The surface this antibody covers is mostly helical, a stretch of aromatic and aliphatic side chains with charged and polar groups around it. It belongs to cytochrome c oxidase assembly factor 4 homolog, from Tetrapoda.

The target sequence: MSGPSPQGHNWNRKSEDEEDPFDQMILSTGCATFHYAVQECMAENQDWRKCQLQVQAFRDCMKEHQKQRTEELQKRQRLAQAKN

The starting Fv: VH: EVQLVESGAEVKKPGASVKVSCKASGYFFILSTIHWVRQAPGQRLEWMGWIMPLFNQTKYSQKFQDRVTITRDTSASTAYMELSSLRSEDTAIYYCARLDLTPVDDSSTNEFEEHMYWGQGTLVTVSS VL: QSALTQPASVSGSPGQSITISCTGTSSDFGDLDYLSWFQQHPGKAPKLMLYDGNKRSSGVSSRFSGSKSGNTASLTISGLQAEDEADYYCSSEGSMNPGVFGGGTKLTVL

Computed backbone of the complex, before any changes:
Amino acid sequence: MSGPSPQGHNWNRKSEDEEDPFDQMILSTGCATFHYAVQECMAENQDWRKCQLQVQAFRDCMKEHQKQRTEELQKRQRLAQAKN
Amino acid sequence: EVQLVESGAEVKKPGASVKVSCKASGYFFILSTIHWVRQAPGQRLEWMGWIMPLFNQTKYSQKFQDRVTITRDTSASTAYMELSSLRSEDTAIYYCARLDLTPVDDSSTNEFEEHMYWGQGTLVTVSS
Amino acid sequence: QSALTQPASVSGSPGQSITISCTGTSSDFGDLDYLSWFQQHPGKAPKLMLYDGNKRSSGVSSRFSGSKSGNTASLTISGLQAEDEADYYCSSEGSMNPGVFGGGTKLTVL
Repeated sequence: MSGPSPQGHNWNRKSEDEEDPFDQMILSTGCATFHYAVQECMAENQDWRKCQLQVQAFRDCMKEHQKQRTEELQKRQRLAQAKN
Repeated sequence: EVQLVESGAEVKKPGASVKVSCKASGYFFILSTIHWVRQAPGQRLEWMGWIMPLFNQTKYSQKFQDRVTITRDTSASTAYMELSSLRSEDTAIYYCARLDLTPVDDSSTNEFEEHMYWGQGTLVTVSS
Repeated sequence: QSALTQPASVSGSPGQSITISCTGTSSDFGDLDYLSWFQQHPGKAPKLMLYDGNKRSSGVSSRFSGSKSGNTASLTISGLQAEDEADYYCSSEGSMNPGVFGGGTKLTVL
């Protein structure tokens, strides 16, 4: 009677994840893979000092994303001024 | 540059709660550990707990764990410490501190430097 | 009583060297993991001087050095100067416990 237990767990987890908009922001940056790597290291070691290679890789990804976002916003601002 | 700015001084009555904020500058907030330390007048430093904003993960000293709650708001780069059921003994300066690790630049080695930055302190006075 | 024991006070004359000890009082602090030293002048926030036993934080004078053996750590200040007069705290983490501070040591420069 019940259908397969497919990606319905995904929807249920998304409902349960409403409390952390930070995770949604990470997904939008393209840095989620690095974020997952930090989480995995922390689950194994439970010591953030031992996970600093992963933390720094995530930091570098987020820095590059922020740089590209800033450059894109500046480009759009100049294009909007040129239309006038 | 790293700055930590805490909320202003508070006067509270016994039994009330206080919530102190700690606003950090910059992107590195999420990659830091934020610590809360208090010091009653003329007394030693006491470590209350910490939060890792990236994971929203906290740890608390056993002395405070049933009265303290540490939270964060990543969009505001702010951590909070709330202490409930205040007593006169809770009169103290409450500091937030940010601990960052940065790689040693000359290497692909796993060596990191520790850097610690402190807020200005928030005086909480508990009196009837 | 703190899990980390420090002398209540130490003193020295300008130019001399002094040492402040920090001793773990239980097996939980037998290794003094992530041992740090903090300096605090009156009315100011603490300042991290040393971490991981002997590593100096950025901008800290080489006059400050640290060592660790067993359950005891030492902060040594050479070439004492008037501005070194302050309170000094050690701090360590237990295995599953959050950080803890020693009772503090008041350094007087005579």

Every structure and outcome here comes from prediction, and none has been measured. Numbering runs sequentially along each chain. Residues marked heavy or light are the antibody's, and the rest are the target's. We compare each mutant with the parent, the best design up to that point.

We begin with light Y34D, which ranks lower than the parent. The CDR-L1 tyrosine hydrogen-bonds to D47 and rests against R49, whereas the mutant has no reliable pose. Aspartate is probably too short for that job, and it may repel D47.

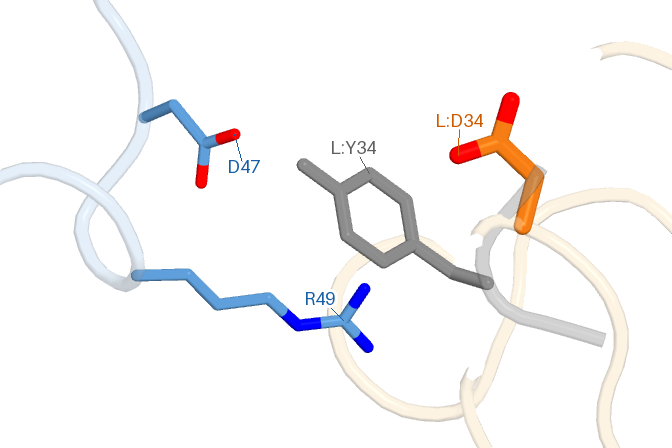
Light Y34D beside D47 and R49, with the old side chain in gray, the new one in orange and target residues in blue. Only one of the repeated predictions is pictured each time, with dashes for its possible hydrogen bonds; the discussion ignores those that don't recur across predictions.

Heavy F28Y/P103S/F112G is expected to reduce affinity. In the parent, heavy F28 in CDR-H1 lies along R59 and K63. In CDR-H3, heavy P103 meets Q56 and heavy F112 covers Q52, L53 and Q56. The mutant cannot be placed with confidence. Losing both CDR-H3 rings could cost packing, but we cannot separate the replacements.

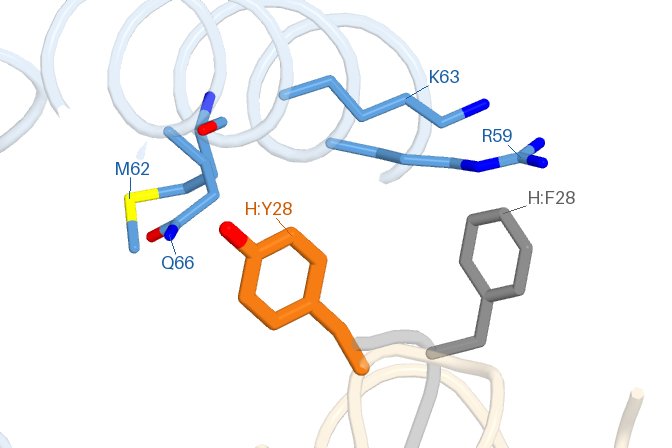
Heavy F28Y, laid onto the parent's pose, with R59, M62, K63 and Q66.

With heavy I30D/heavy F112L/light E93R, predicted affinity decreases, and the pose is again uncertain. A charge replaces the CDR-H1 isoleucine that touches F22, and the heavy F112 ring gives way to a smaller side chain. In CDR-L3, light E93 forms a salt bridge with R49, so an arginine there plausibly turns attraction into repulsion.

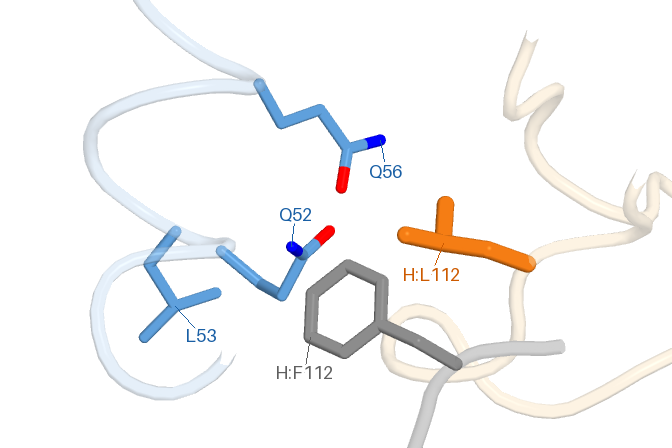
Heavy F112L with Q52, L53 and Q56.

Heavy T33S/E114K ranks lower and yields no dependable pose. Heavy T33, in CDR-H1, sits against W48, and serine has a methyl group less to offer it. Heavy E114, in CDR-H3, pairs with R49, so this mutant may also suffer from pointing a positive charge at that arginine.

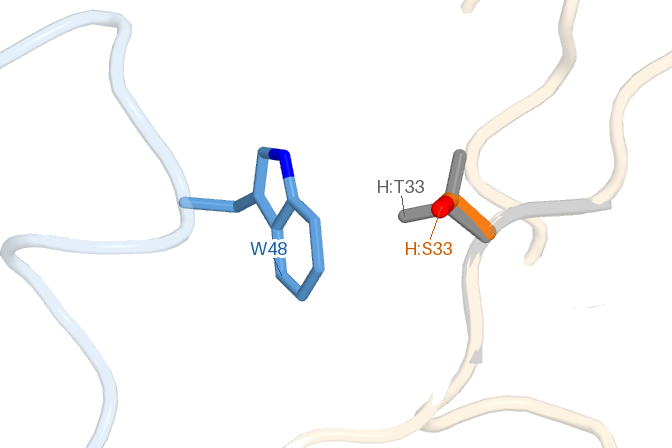
Heavy T33S, laid onto the parent's pose, next to W48.

For light Y34Q, predicted affinity decreases. Glutamine is neutral and can donate hydrogen bonds, yet no convincing pose emerges. Repulsion therefore cannot be the whole story at this position, and the tyrosine's ability to reach D47 while lying against R49 probably matters.

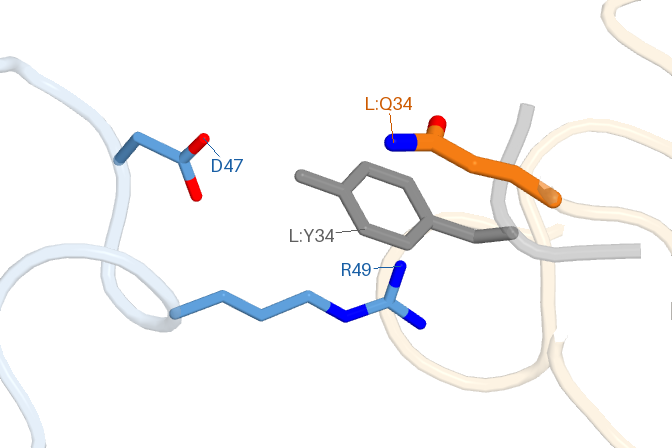
Light Y34Q with D47 and R49.

Heavy T33K/L99D/L101H ranks about level with the parent. All the original side chains touch W48, the leucines from CDR-H3, and heavy L101 also reaches R49, Q52 and, through its backbone, Q56. The lysine and aspartate make no lasting contact, and the histidine keeps only Q52. Light M96 picks up Q46, but the contacts hardly explain why so much loss is tolerated.

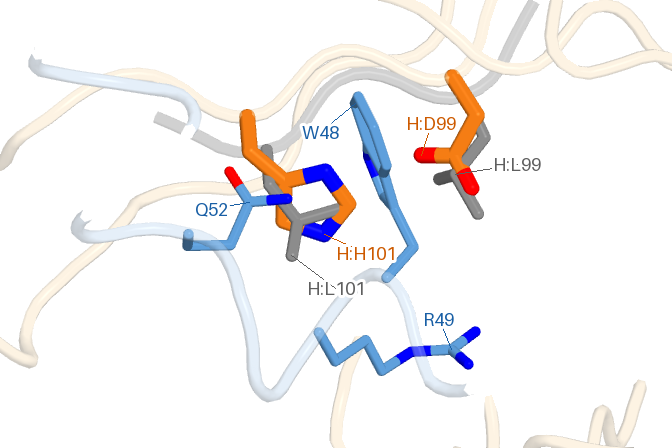
Heavy L101H and L99D with W48, R49 and Q52.

Heavy T33L is expected to enhance affinity. Leucine touches W48 as threonine did, but its larger, wholly nonpolar side chain likely fits the indole ring better. Heavy F28 also gains contact with M62. This mutant becomes the parent.

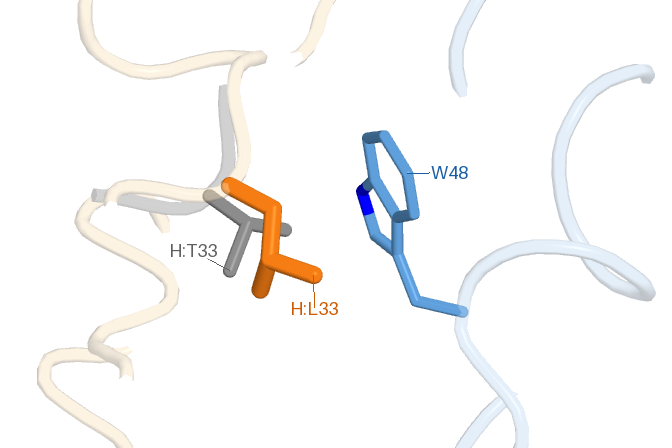
Heavy T33L against W48.

Heavy F28D leaves predicted affinity about the same. The ring's packing across R59, M62 and K63 is exchanged for a salt bridge and packing with R59 alone, while heavy L101 gains contact with R49. The trade looks even, and we keep the phenylalanine.

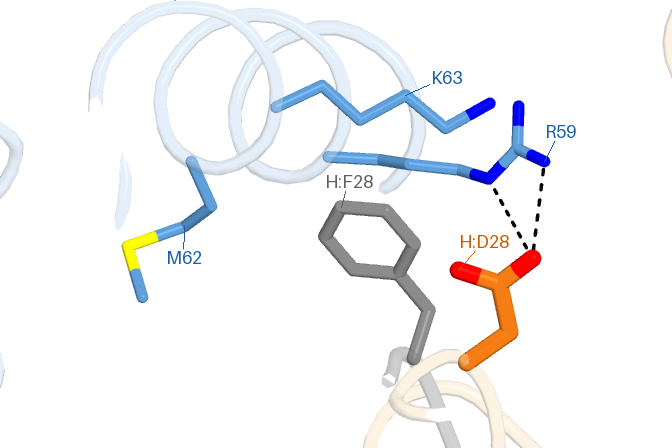
Heavy F28D with R59, M62 and K63.

Heavy L33I/L54Y ranks lower. Isoleucine still meets W48. In CDR-H2, the tyrosine keeps the leucine's neighbours, F22, H35, V38 and F58, and adds a hydrogen bond to H35. The contacts alone do not explain the drop, though the ring may crowd this pocket, or the branched isoleucine may fit less well.

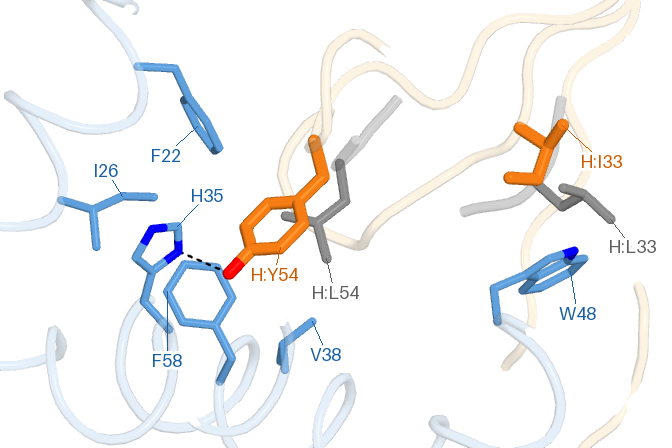
Heavy L54Y and L33I with F22, I26, H35, V38, W48 and F58.

Predicted affinity is essentially unchanged by heavy L54S. Serine retains only the packing with F22 and adds a backbone hydrogen bond to H35. Heavy F55 now reaches F58 and the heavy L101 backbone bonds to R59, while heavy F28 and heavy L31 lose contacts and light E93 nears the like-charged D47. Rearrangement seems to offset the smaller side chain, and the leucine stays.

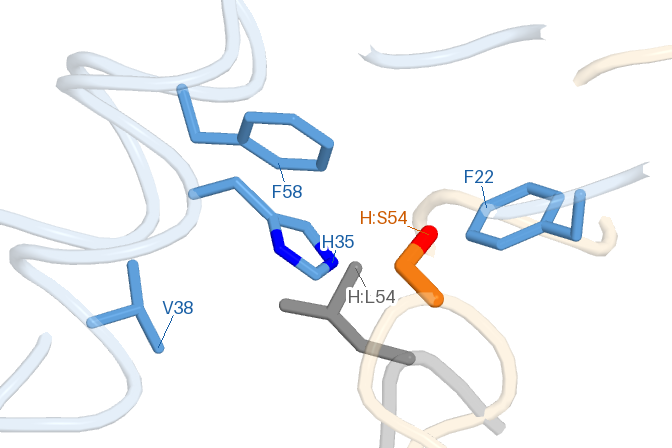
Heavy L54S with F22, H35, V38 and F58.

Heavy N110G ranks alongside the parent. This CDR-H3 position only grazes L53 with either residue, so the asparagine probably contributes little.

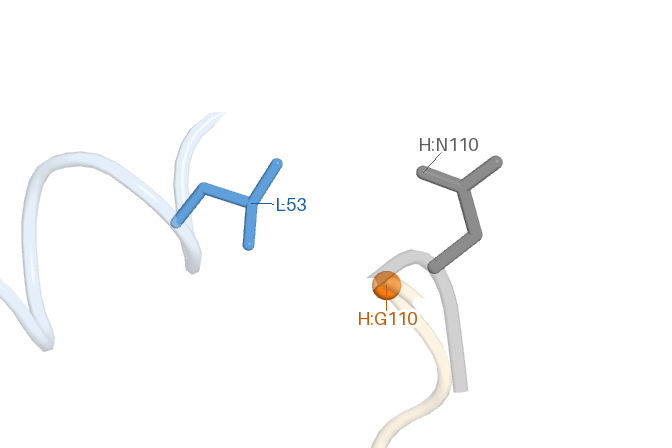
Heavy N110G near L53.

With heavy I30V/L99Q, predicted affinity increases. Valine still touches F22 and glutamine still touches W48, but the pose moves. The backbones of heavy L54 and heavy L101 gain hydrogen bonds to H35 and Q52 respectively, and heavy T102 also bonds to Q52. Some packing on V55, Q52 and Q56 is lost. The benefit may come from this reseating, and both replacements pass into the new parent.

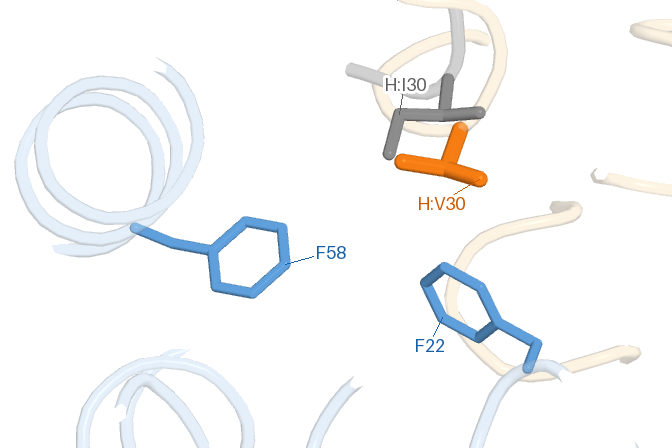
Heavy I30V with F22 and F58.

Heavy F55L/heavy T102V/light S57A ranks higher. In CDR-H2, the leucine holds V38, Q39 and M42 but lets go of H35. In CDR-H3, the valine gives up the threonine's hydrogen bonds to Q52 and Q56 and its packing on V55, Q56 and R59. The CDR-L2 position makes no persistent contact before or after. Contacts do not account for the gain, and we carry all the replacements forward together.

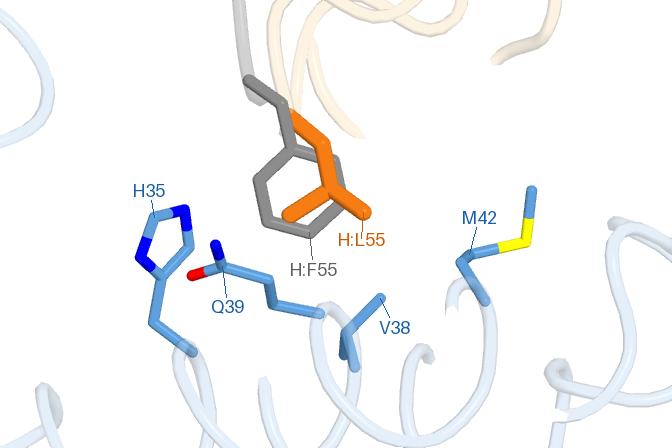
Heavy F55L with H35, V38, Q39 and M42.

Heavy Y27W/L54F is expected to reduce affinity sharply. The CDR-H1 tryptophan meets M62 as the tyrosine did, and the phenylalanine keeps the leucine's partners. Heavy V102 gains R59, but heavy L55 loses V38 and heavy Q99 loses W48. Larger rings may be wedging their neighbours off the target. That would fit the earlier mutant with tyrosine at heavy 54, although neither ring is tested alone.

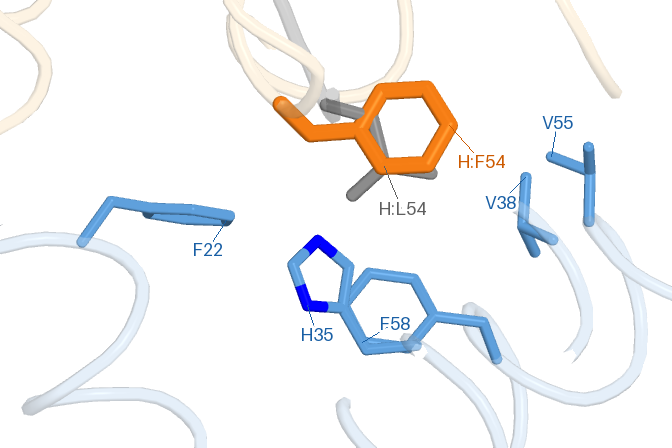
Heavy L54F with F22, H35, V38, V55 and F58.

Heavy S32Y/heavy L101Y/light E93N makes little difference to predicted affinity. Heavy 32, in CDR-H1, stays clear of the target, while heavy Y101 extends the leucine's contact with W48 to R49 and Q52. Light N93 exchanges the salt bridge to R49 for a backbone hydrogen bond. The pose shifts and light S95 meets D47. Added packing may balance the lost charge pair, and the parent stands.

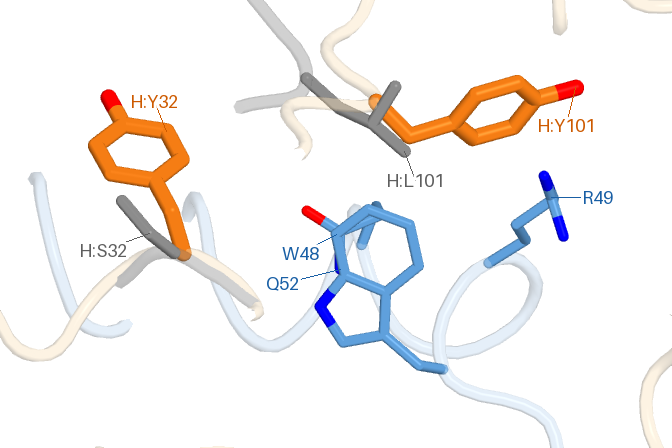
Heavy L101Y and S32Y with W48, R49 and Q52.

Predicted affinity decreases with heavy L55F/Q99Y/P103S. The phenylalanine regains H35, the tyrosine stays on W48, and the serine bonds through its backbone to Q52, where proline only brushed Q56 and R59. Heavy V102 gains R59, but in the altered pose heavy E114 loses its bridge to R49 and light Y34 loses D47. Those losses may outweigh the gains.

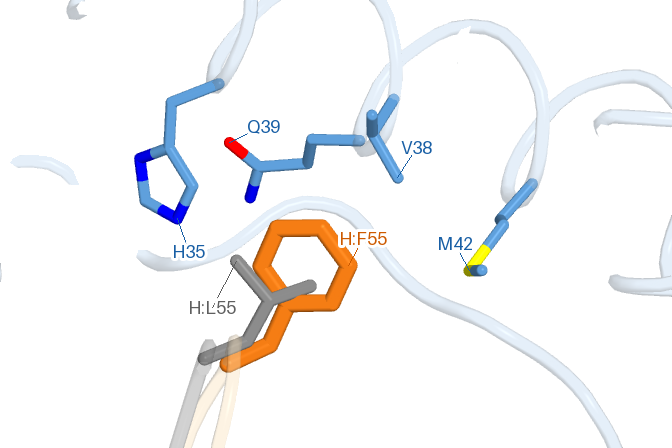
Heavy L55F with H35, V38, Q39 and M42, the parent laid onto the mutant's pose.

Heavy S32Y/N110V/F112L ranks about even with the parent. The tyrosine skims W48, the valine drops a marginal contact with L53, and the leucine takes over the ring's contact with Q52. The bridge from heavy E114 to R49 disappears, so it seems dispensable in this setting. Nothing is carried forward.

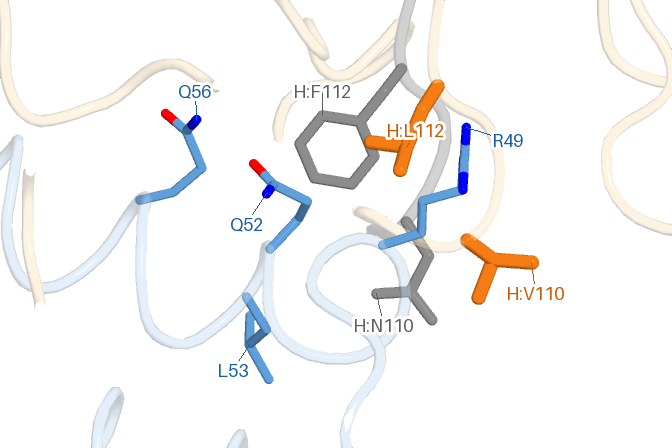
Heavy F112L and N110V with R49, Q52, L53 and Q56.

With heavy F28Y/light Y34R, predicted affinity holds about steady. The pose moves, and heavy Y28 loses the phenylalanine's contacts with R59 and K63. Light R34 replaces the hydrogen bond to D47 with a salt bridge and still lies against R49, despite their like charges. Arginine may have the reach that aspartate and glutamine lack. The parent is retained.

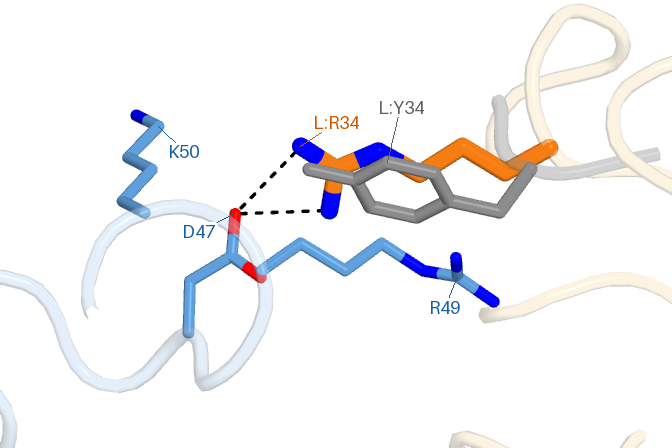
Light Y34R with D47, R49 and K50.

The best design overall thus carries heavy I30V/T33L/F55L/L99Q/T102V and light S57A. It ranks far higher than the starting antibody, and its interface is predicted with confidence.

Its sequence: VH: EVQLVESGAEVKKPGASVKVSCKASGYFFVLSLIHWVRQAPGQRLEWMGWIMPLLNQTKYSQKFQDRVTITRDTSASTAYMELSSLRSEDTAIYYCARQDLVPVDDSSTNEFEEHMYWGQGTLVTVSS VL: QSALTQPASVSGSPGQSITISCTGTSSDFGDLDYLSWFQQHPGKAPKLMLYDGNKRASGVSSRFSGSKSGNTASLTISGLQAEDEADYYCSSEGSMNPGVFGGGTKLTVL

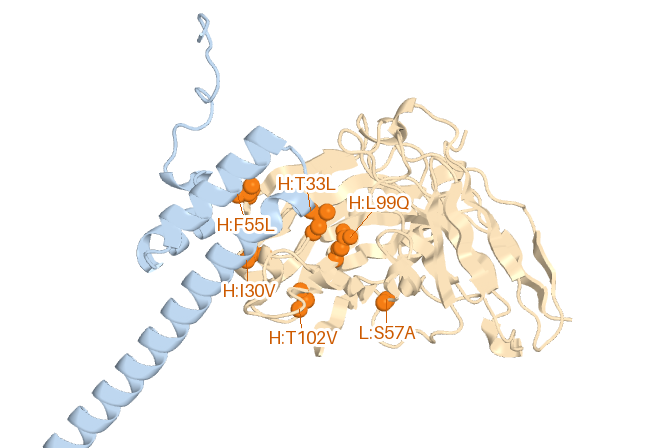
The final complex, with the target in pale blue, the antibody in pale orange and the side chains that differ from the start as orange spheres.

So what does this target want? The predictions favor moderately sized, nonpolar side chains on its hydrophobic face. The clearest case is leucine at heavy 33 against W48, the only gain traced to a single replacement, with heavy Q99 and heavy L101 alongside. Heavy V30 covers F22, heavy L31 covers F58 and R59, and heavy M52 meets M42. Leucines at heavy 54 and 55 fill the stretch around H35, V38, Q39 and M42.

Around that core, the favored design pairs heavy R72 in the framework with D20, and heavy E114 and light E93 with R49, though either glutamate's bridge can be lost in some combinations. Light 34 appears to need a long side chain that bonds to D47 while resting on R49. Heavy 28 and heavy 110 are more forgiving.

The predictions argue against aspartate or glutamine at light 34. From combined replacements, and so less firmly, they also argue against aromatic rings at heavy 54 and against turning either glutamate that faces R49 into a positive residue.